# A nanobody against a Paenibacillus response regulatory domain

The target was a response regulatory domain-containing protein from Paenibacillus. All structures and effects described here were computed, and none was measured.

Target sequence: MRAILVDDEQLALRQLRQMLECDVGGVEVIEMCMDPSQVVDMTTKHQPDVVFLDIHMPGINGLQLGEQLQSAVPGTEIVFVTGCGQCTADAFKLNALDYILKPIQADRLRQTVQHLREKQKANEETDLNSQRH

Starting nanobody: QVQLQESGGGLVEAGGSLRLSCLGSGLTDDVILMGWFRQAPGKEREFVASIIWNYGDTNYADSVKGRFTISRDNAKNTVYLQMSSLKPEDTAVYYCAGLYRGGPTVWGQGTQVTVSS

The predicted pose of the binder on its target:
């Protein structure tokens, strides 16, 4: 499972990477991005399975960025990771996979990754059934 | 497999109050976000209020701030919308919405709220 992490704080990126690669496991962090203006191009280029996206970044609303990603890279899941508990209205519009408040707990993140794996398996089973016709 | 059932809608006079309930079946530790939306005839569905299930943080549309309160009862797997100081422009079908881990947003069937002048 390949992930891109987006946060304007370097410590937040390093902590999330360590949790995903070491504590949870089975997730490869292929890029870490501090500049929200580069996220759409980076995601389009790499085609990750998931983007972990901070909502509150200087100069951009992460929910708007999530909408752009869903339109540009519809095969990529979006997980919001934020300290902002009041930024939820557009999450329903985007059908975000998860909405995680900081500080991130490993058990909470493990559940998110488990759901990503289940969704990936379901998509593979649908494709296999279509090929049998 | 998660299903949402709204109740508590009805006819009420302007200035009145009404409490909507949303009962979730299959609600356990999987619910992330619950909310209320509304759709008036001929209009798009609009956001009303939301609550982050495990954290309790709330958010409201500007048009309902100070008049509506979203709350939850974890033991009953139920979300509430307490509506007060109702206006004719609050007339709509009200939908409960739930974001569950690993799944798309689930919508209820809706409950009609009619505010007469």
């Amino acid at each position: 499972m390949r992930a891109i992490l987006v946060d304007d704080e370097q410590l937040a990126l390093r902590q999330l990477r360590q949790m995903l690669e070491c504590d949870v496991g089975g997730v490869e962090v292929i890029e870490m991005c501090m500049d929200p203006s580069q996220v759409v191009d980076m995601t389009t280029k790499h085609q990750p399975d998931v983007v972990f996206l901070d909502i509150h970044m200087p100069g951009i609303n992460g929910l708007q960025l999530g909408e752009q990603l869903q339109s540009a890279v519809p095969g990529t899941e979006i997980v919001f990771v934020t300290g902002c508990g009041q930024c939820t209205a557009d999450a329903f519009k985007l059908n975000a996979l998860d909405y995680i408040l900081k500080p991130i707990q490993a058990d909470r993140l493990r559940q998110t990754v488990q759901h990503l794996r289940e969704k990936q398996k379901a998509n593979e089973e649908t494709d296999l059934n279509s090929q049998r016709h | 497999q998660v299903q949402l059932q709204e109740s508590g809608g009805g006819l009420v006079e302007a200035g009145g109050s009404l409490r909507l309930s949303c009962l979730g079946s299959g609600l356990t530790d999987d619910v992330i976000l619950m909310g209320w939306f509304r759709q008036a005839p001929g209009k798009e569905r609009e956001f009303v209020a939301s609550i982050i299930w495990n954290y309790g943080d709330t958010n409201y549309a500007d048009s309902v701030k100070g008049r509506f309160t979203i709350s939850r009862d974890n033991a009953k797997n139920t979300v509430y919308l307490q509506m007060s100081s109702l206006k004719p422009e609050d007339t709509a079908v009200y939908y409960c919405a739930g974001l569950y881990r690993g799944g798309p947003t689930v919508w209820g069937q809706g409950t009609q709220v009619t505010v007469s002048s």

Numbering is sequential along each chain, with no antibody scheme applied. In the starting model, binder Leu33, Phe37, Ser50 and Ala97 gathered around the target's helical Phe92. CDR2 lay across target Gly85, Thr88, Tyr99 and Leu101, while CDR3's Arg101 formed a salt bridge with target Asp98. Each step below made substitutions in the parent, the best design up to that point.

## CDR1 and CDR2 along the target strand

Predicted binding was reduced after Ile32Pro. The CDR1 isoleucine had packed on target Asp98 and Tyr99, and the variant had no reliable pose. Proline may have distorted the loop as well as removing that packing.

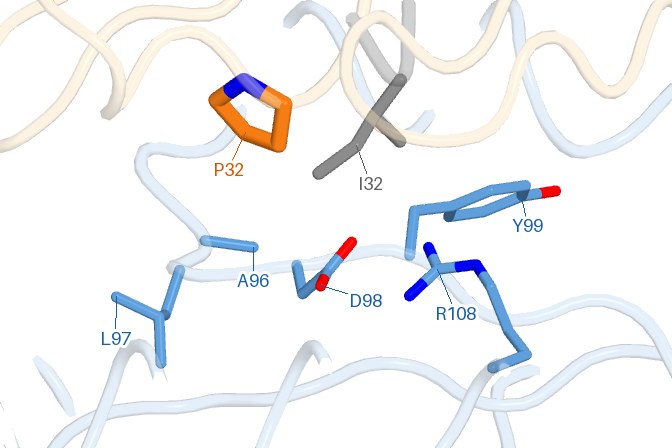
Ile32Pro near target Asp98 and Tyr99, with the old side chain gray, the new one orange and target residues blue. Dashes in these pictures mark polar contacts in a single prediction; a bond that most other predictions lack is treated as absent in the text.

Ile52Tyr/Tyr55Phe was a predicted loss for binding. In CDR2, Ile52 had contacted target Gly85, Thr88, Tyr99 and Leu101, and Tyr55 had rested on Leu101. The variant could not be placed confidently, and the effects of added bulk and a missing hydroxyl could not be separated.

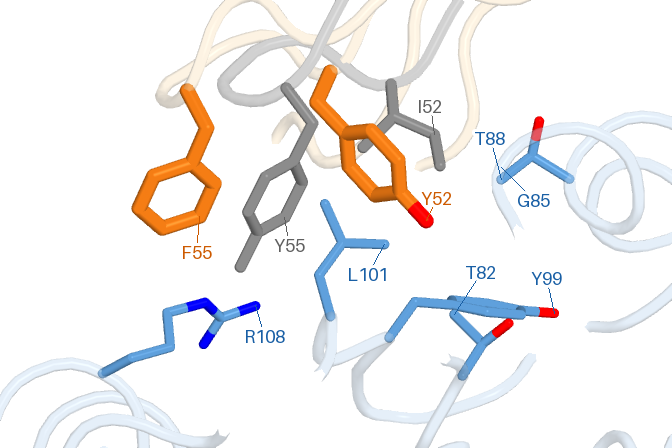
Ile52Tyr/Tyr55Phe with target Gly85, Thr88, Tyr99 and Leu101.

In a word, the prediction for Thr58Asn/Asn59Tyr was neutral. Binder position 58 contributed little either way. Tyr59 exchanged the asparagine's hydrogen bond to the target Gln86 backbone for packing on Gly85 and Leu101, apparently an even trade. The starting design remained the parent.

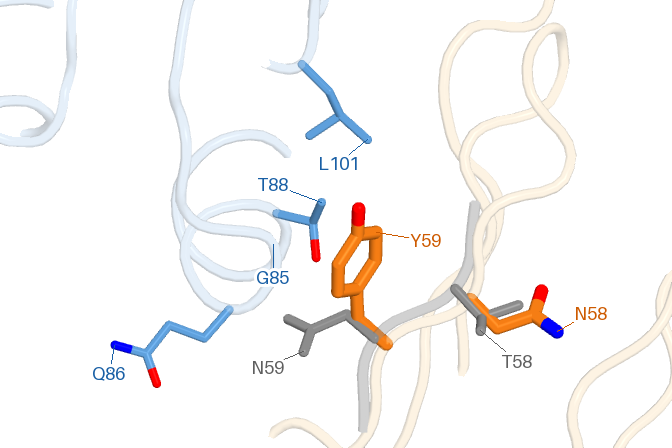
Thr58Asn/Asn59Tyr near target Gly85, Gln86 and Leu101, with the old binder laid onto the new pose.

## The target's helix, loop and strand

With Leu99Met, the parent was outperformed in predicted binding. The CDR3 leucine had only grazed target Phe92, Asn95 and Ala96, whereas methionine packed on Ala91. Binder Gly102 gained a backbone hydrogen bond with target Ala96, and binder Asn59 gained a hydrogen bond to target Thr88. The longer, flexible side chain probably let the loop settle. Met99 was carried forward.

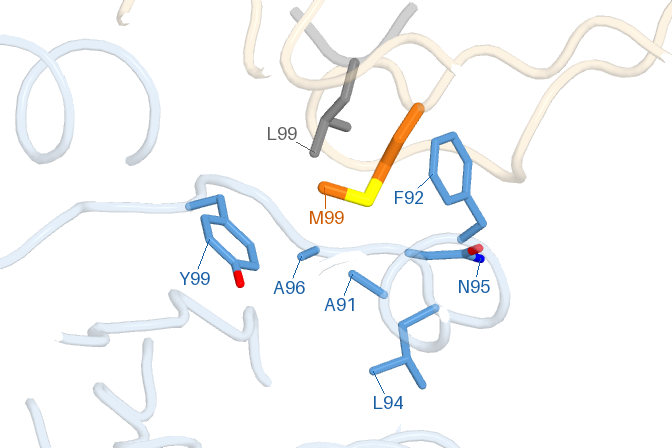
Leu99Met beside target Ala91, Phe92, Asn95 and Ala96.

Modelled binding fell sharply after Tyr55Asp. In this parent, the tyrosine packed on target Ile100, Leu101 and Arg108 and hydrogen-bonded to Arg108 and the Leu101 backbone. Aspartate only brushed Leu101, presumably being too short and polar to cover this patch.

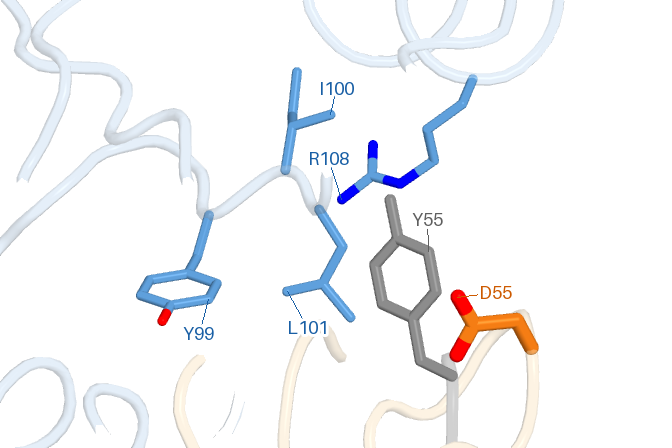
Tyr55Asp facing target Ile100, Leu101 and Arg108.

Leu33Val/Arg101Ser was a large predicted loss, with no dependable pose. Binder Leu33 had packed on target Thr88 and Phe92. Binder Arg101 had paired with target Asp98 and hydrogen-bonded to His115 and the Leu97 backbone. Both replacements were shorter, and either could have been responsible.

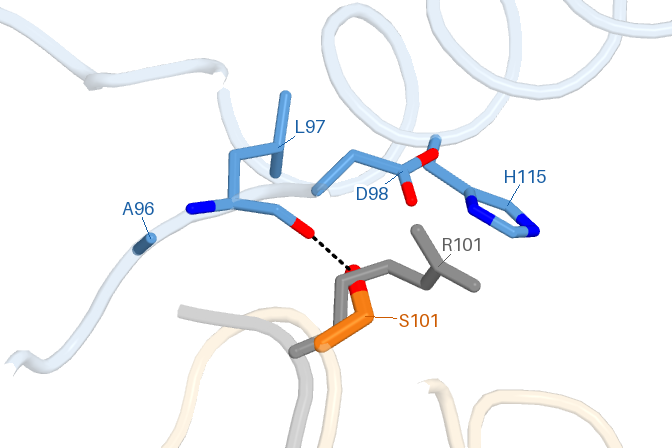
Arg101Ser with target Leu97, Asp98 and His115.

The computed verdict on Asp57Gly was much worse. Packing on target Leu101 disappeared, along with binder Tyr55's two hydrogen bonds and the backbone bond from binder Gly102 to target Ala96. Glycine may have made CDR2 too flexible to hold its neighbors in place.

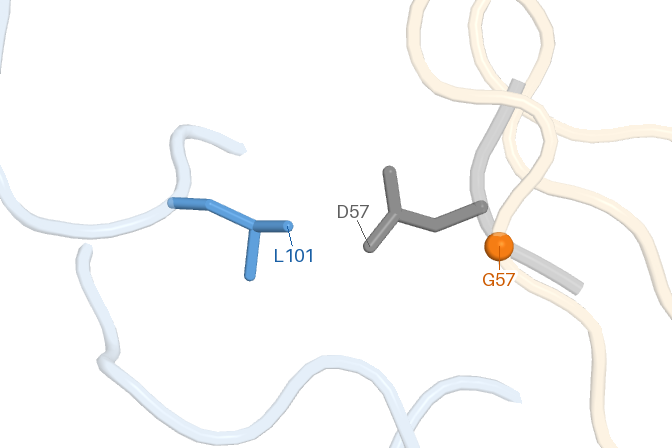
Asp57Gly next to target Leu101.

Against Thr105Gln, the parent was by far the better predicted binder. Both CDR3 residues packed on target Phe92 and hydrogen-bonded to its backbone, so the local contacts did not explain the drop. Binder Gly102 again lost its bond with target Ala96, hinting that threonine helped shape the loop.

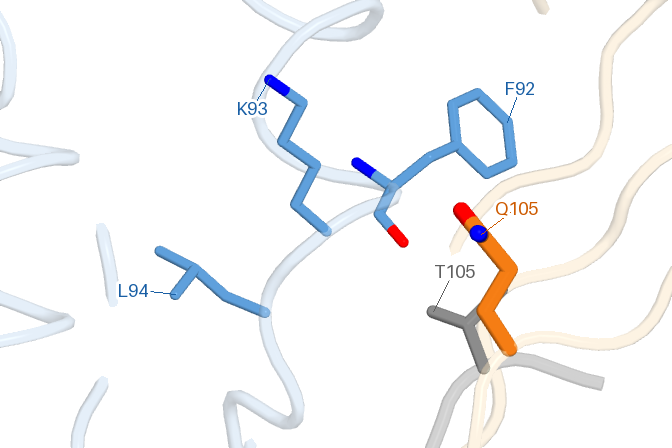
Thr105Gln beside target Phe92, Lys93 and Leu94.

## CDR2 at Leu101 and Arg108, and the surroundings of Phe92

Predicted binding improved after Asn54Asp/Asp57Ser. Binder Asn54 had scarcely reached target Arg108, but aspartate formed a salt bridge with it, despite lying near the like-charged target Asp98. Ser57 only skimmed target Gly85 and Leu101, and binder Tyr55 lost its hydrogen bond to Arg108. The salt bridge was a plausible cause, though neither substitution was tested alone. Both entered the parent.

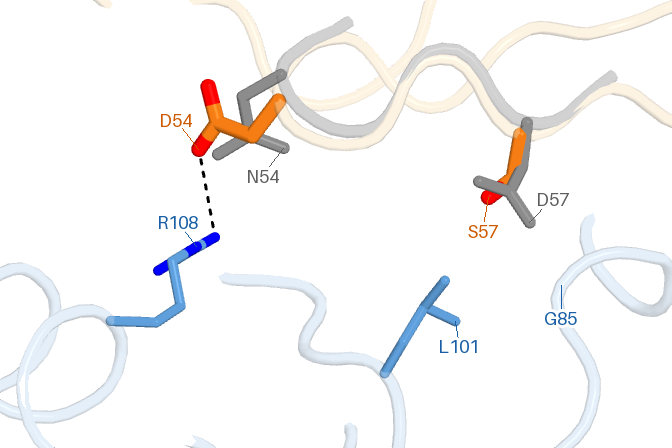
Asn54Asp/Asp57Ser with target Gly85, Leu101 and Arg108.

Gly35Ala was a loss for modelled binding. The new CDR1 methyl group packed on target Phe92, which glycine had hardly touched. However, binder Ser50 lost Phe92, binder Met99 shifted from target Ala96 to Phe92, and binder Asn59 lost its bond to target Thr88. The added contact seemingly cost more than it supplied.

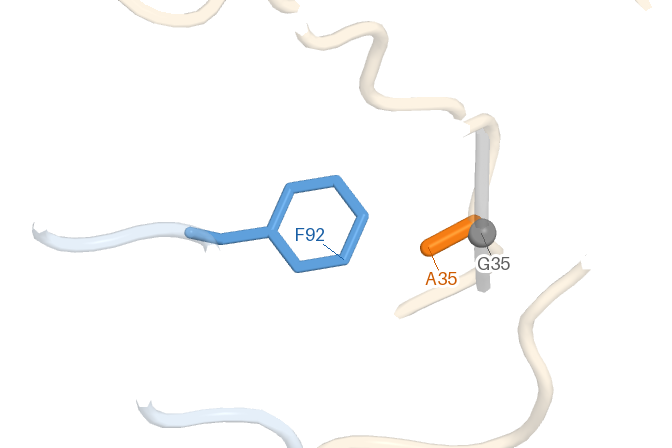
Gly35Ala against target Phe92.

Ser57Val could be summed up as better in the prediction. Valine packed on target Gly85 and Leu101, where serine had made only glancing contact. A small branched hydrocarbon likely suited this nonpolar surface, and the variant became the parent.

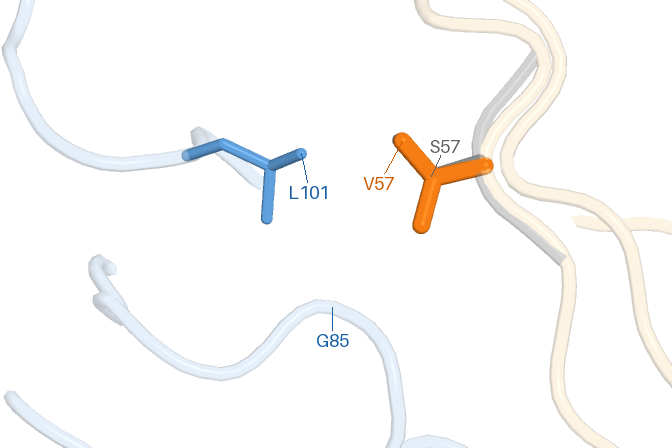
Ser57Val beside target Gly85 and Leu101.

Set against Tyr55Asn, the parent was expected to bind far better. Asparagine lost the packing on target Ile100 and Leu101 and the hydrogen bond to the Leu101 backbone, while binder Ile52 and Val57 also shed contacts. Since a neutral residue fared poorly too, aspartate's earlier problem was probably more about the missing tyrosine than about charge.

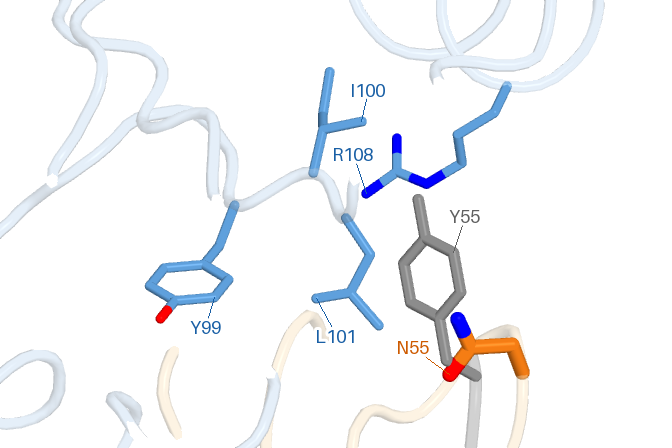
Tyr55Asn near target Tyr99, Ile100 and Leu101.

Computed binding was greatly reduced after Tyr55Asp/Ala97Asp, and no trustworthy pose emerged. The pair repeated a damaging substitution and put a charge where binder Ala97 had packed on target Phe92. Burying that charge would likely be costly, but its share was not isolated.

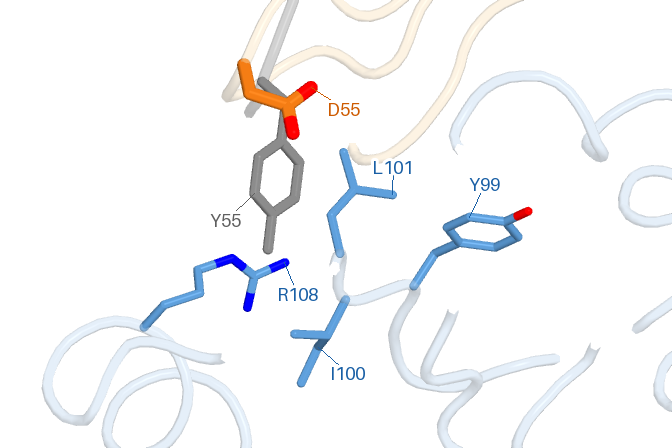
Tyr55Asp near target Ile100, Leu101 and Arg108, with the variant laid onto the earlier design's pose.

Ile52Leu was predicted to be binding-neutral. Leucine kept the packing on target Gly85, Thr88, Tyr99 and Leu101, and binder Tyr55 regained contact with target Arg108. The site seemed to accept either aliphatic shape, and the parent kept Ile52.

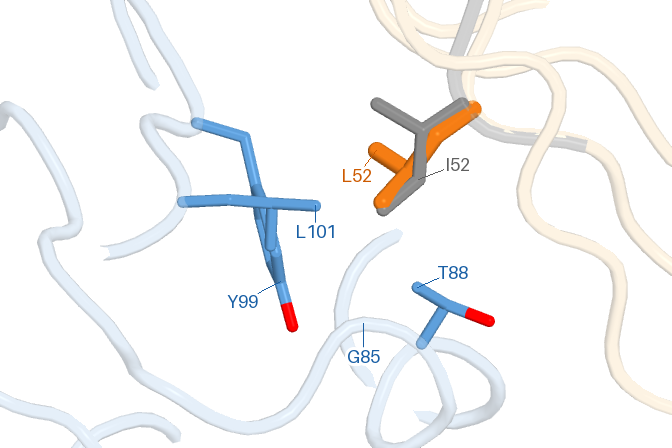
Ile52Leu among target Gly85, Thr88, Tyr99 and Leu101.

## CDR3 and CDR1 from Phe92 to His115

The one-word prediction for Tyr100Leu/Gly103Arg was better. Before and after, binder position 100 only grazed target Ala96, and position 103 only grazed Leu94 and Asn95. The gains lay nearby, with binder Met99 packing on target Phe92 and binder Pro104 on target Asn95. This suggested an indirect effect on CDR3's shape, attributable to neither substitution alone. Both were carried forward.

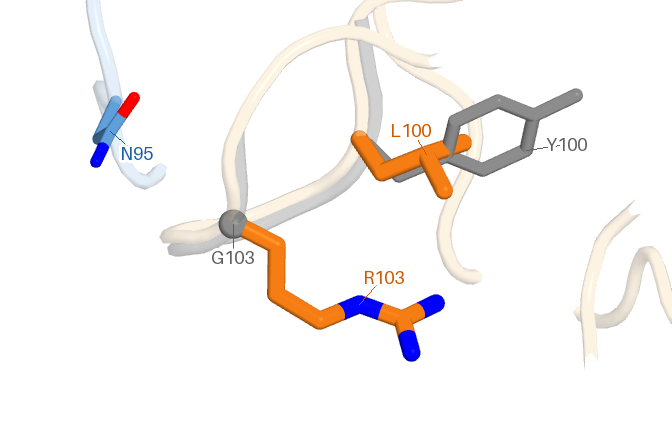
Tyr100Leu/Gly103Arg near target Asn95.

Compared with Arg101Tyr, the parent remained the better modelled binder. Tyrosine packed on target Asp98 and His115 but gave up the Asp98 salt bridge and the hydrogen bonds to His115 and the Leu97 backbone. Those polar contacts apparently outweighed arginine's unfavorable proximity to target Arg108.

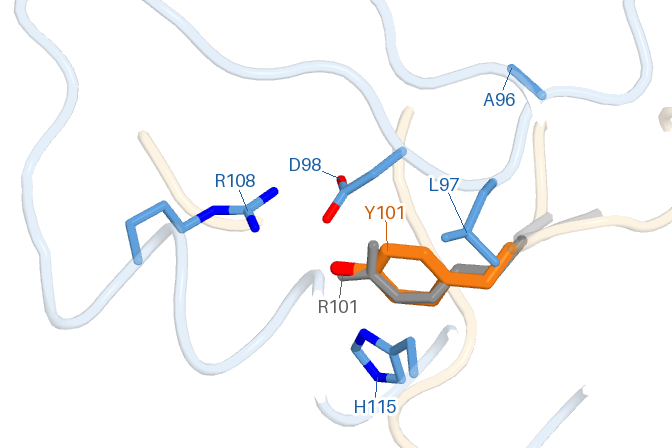
Arg101Tyr with target Leu97, Asp98, Arg108 and His115.

Predicted binding was essentially unchanged after Gly35Trp. Unlike glycine, tryptophan packed on target Ala91 and Phe92 and hydrogen-bonded to the Thr88 backbone, and binder Trp107 also reached Phe92. But binder Leu33, Ser50 and Ala97 all lost Phe92. Tryptophan seemingly repaid the contacts it displaced, as alanine had not. The parent kept Gly35.

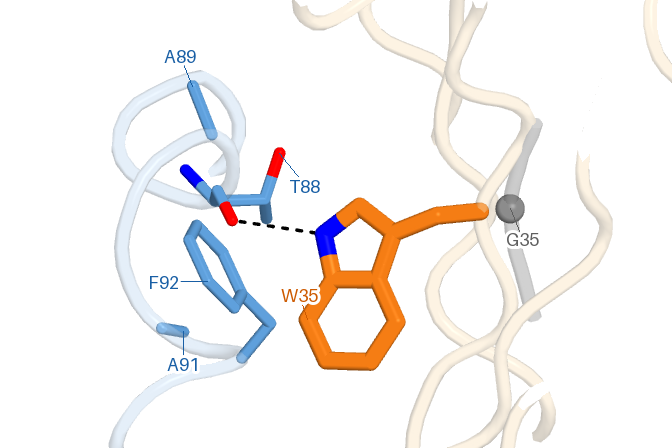
Gly35Trp with target Thr88, Ala91 and Phe92.

## The resulting design and what the target favors

The best design carried Asn54Asp/Asp57Val/Leu99Met/Tyr100Leu/Gly103Arg. It had a confidently modelled interface and was predicted to bind far better than the start.

Its sequence: QVQLQESGGGLVEAGGSLRLSCLGSGLTDDVILMGWFRQAPGKEREFVASIIWDYGVTNYADSVKGRFTISRDNAKNTVYLQMSSLKPEDTAVYYCAGMLRGRPTVWGQGTQVTVSS

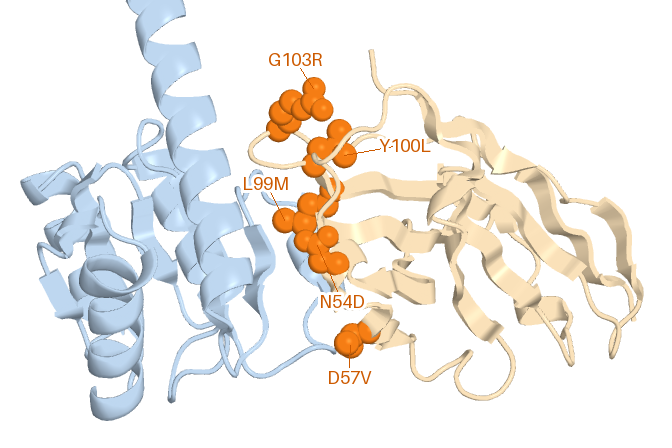
The whole final complex, with the target pale blue, the binder pale orange and side chains that differ from the start as orange spheres.

Around target Phe92, the predictions favored a mostly nonpolar enclosure of binder Leu33, Phe37, Ser50, Ala97 and Thr105, with flexible Met99 also reaching target Ala91 and Ala96. Over target Gly85, Tyr99, Ile100 and Leu101, they favored isoleucine or leucine at binder position 52, tyrosine at 55 and valine at 57. They also favored complementary charges, with binder Arg101 on target Asp98 and, less certainly, binder Asp54 on target Arg108. Binder Leu100 and Arg103 were supported only as a pair.

The predictions argued against short polar residues at binder position 55, glycine at 57, proline at 32, glutamine at 105 and replacing Arg101 with tyrosine. Filling position 35 brought no expected benefit, because the new contacts with target Phe92 came at the expense of existing ones.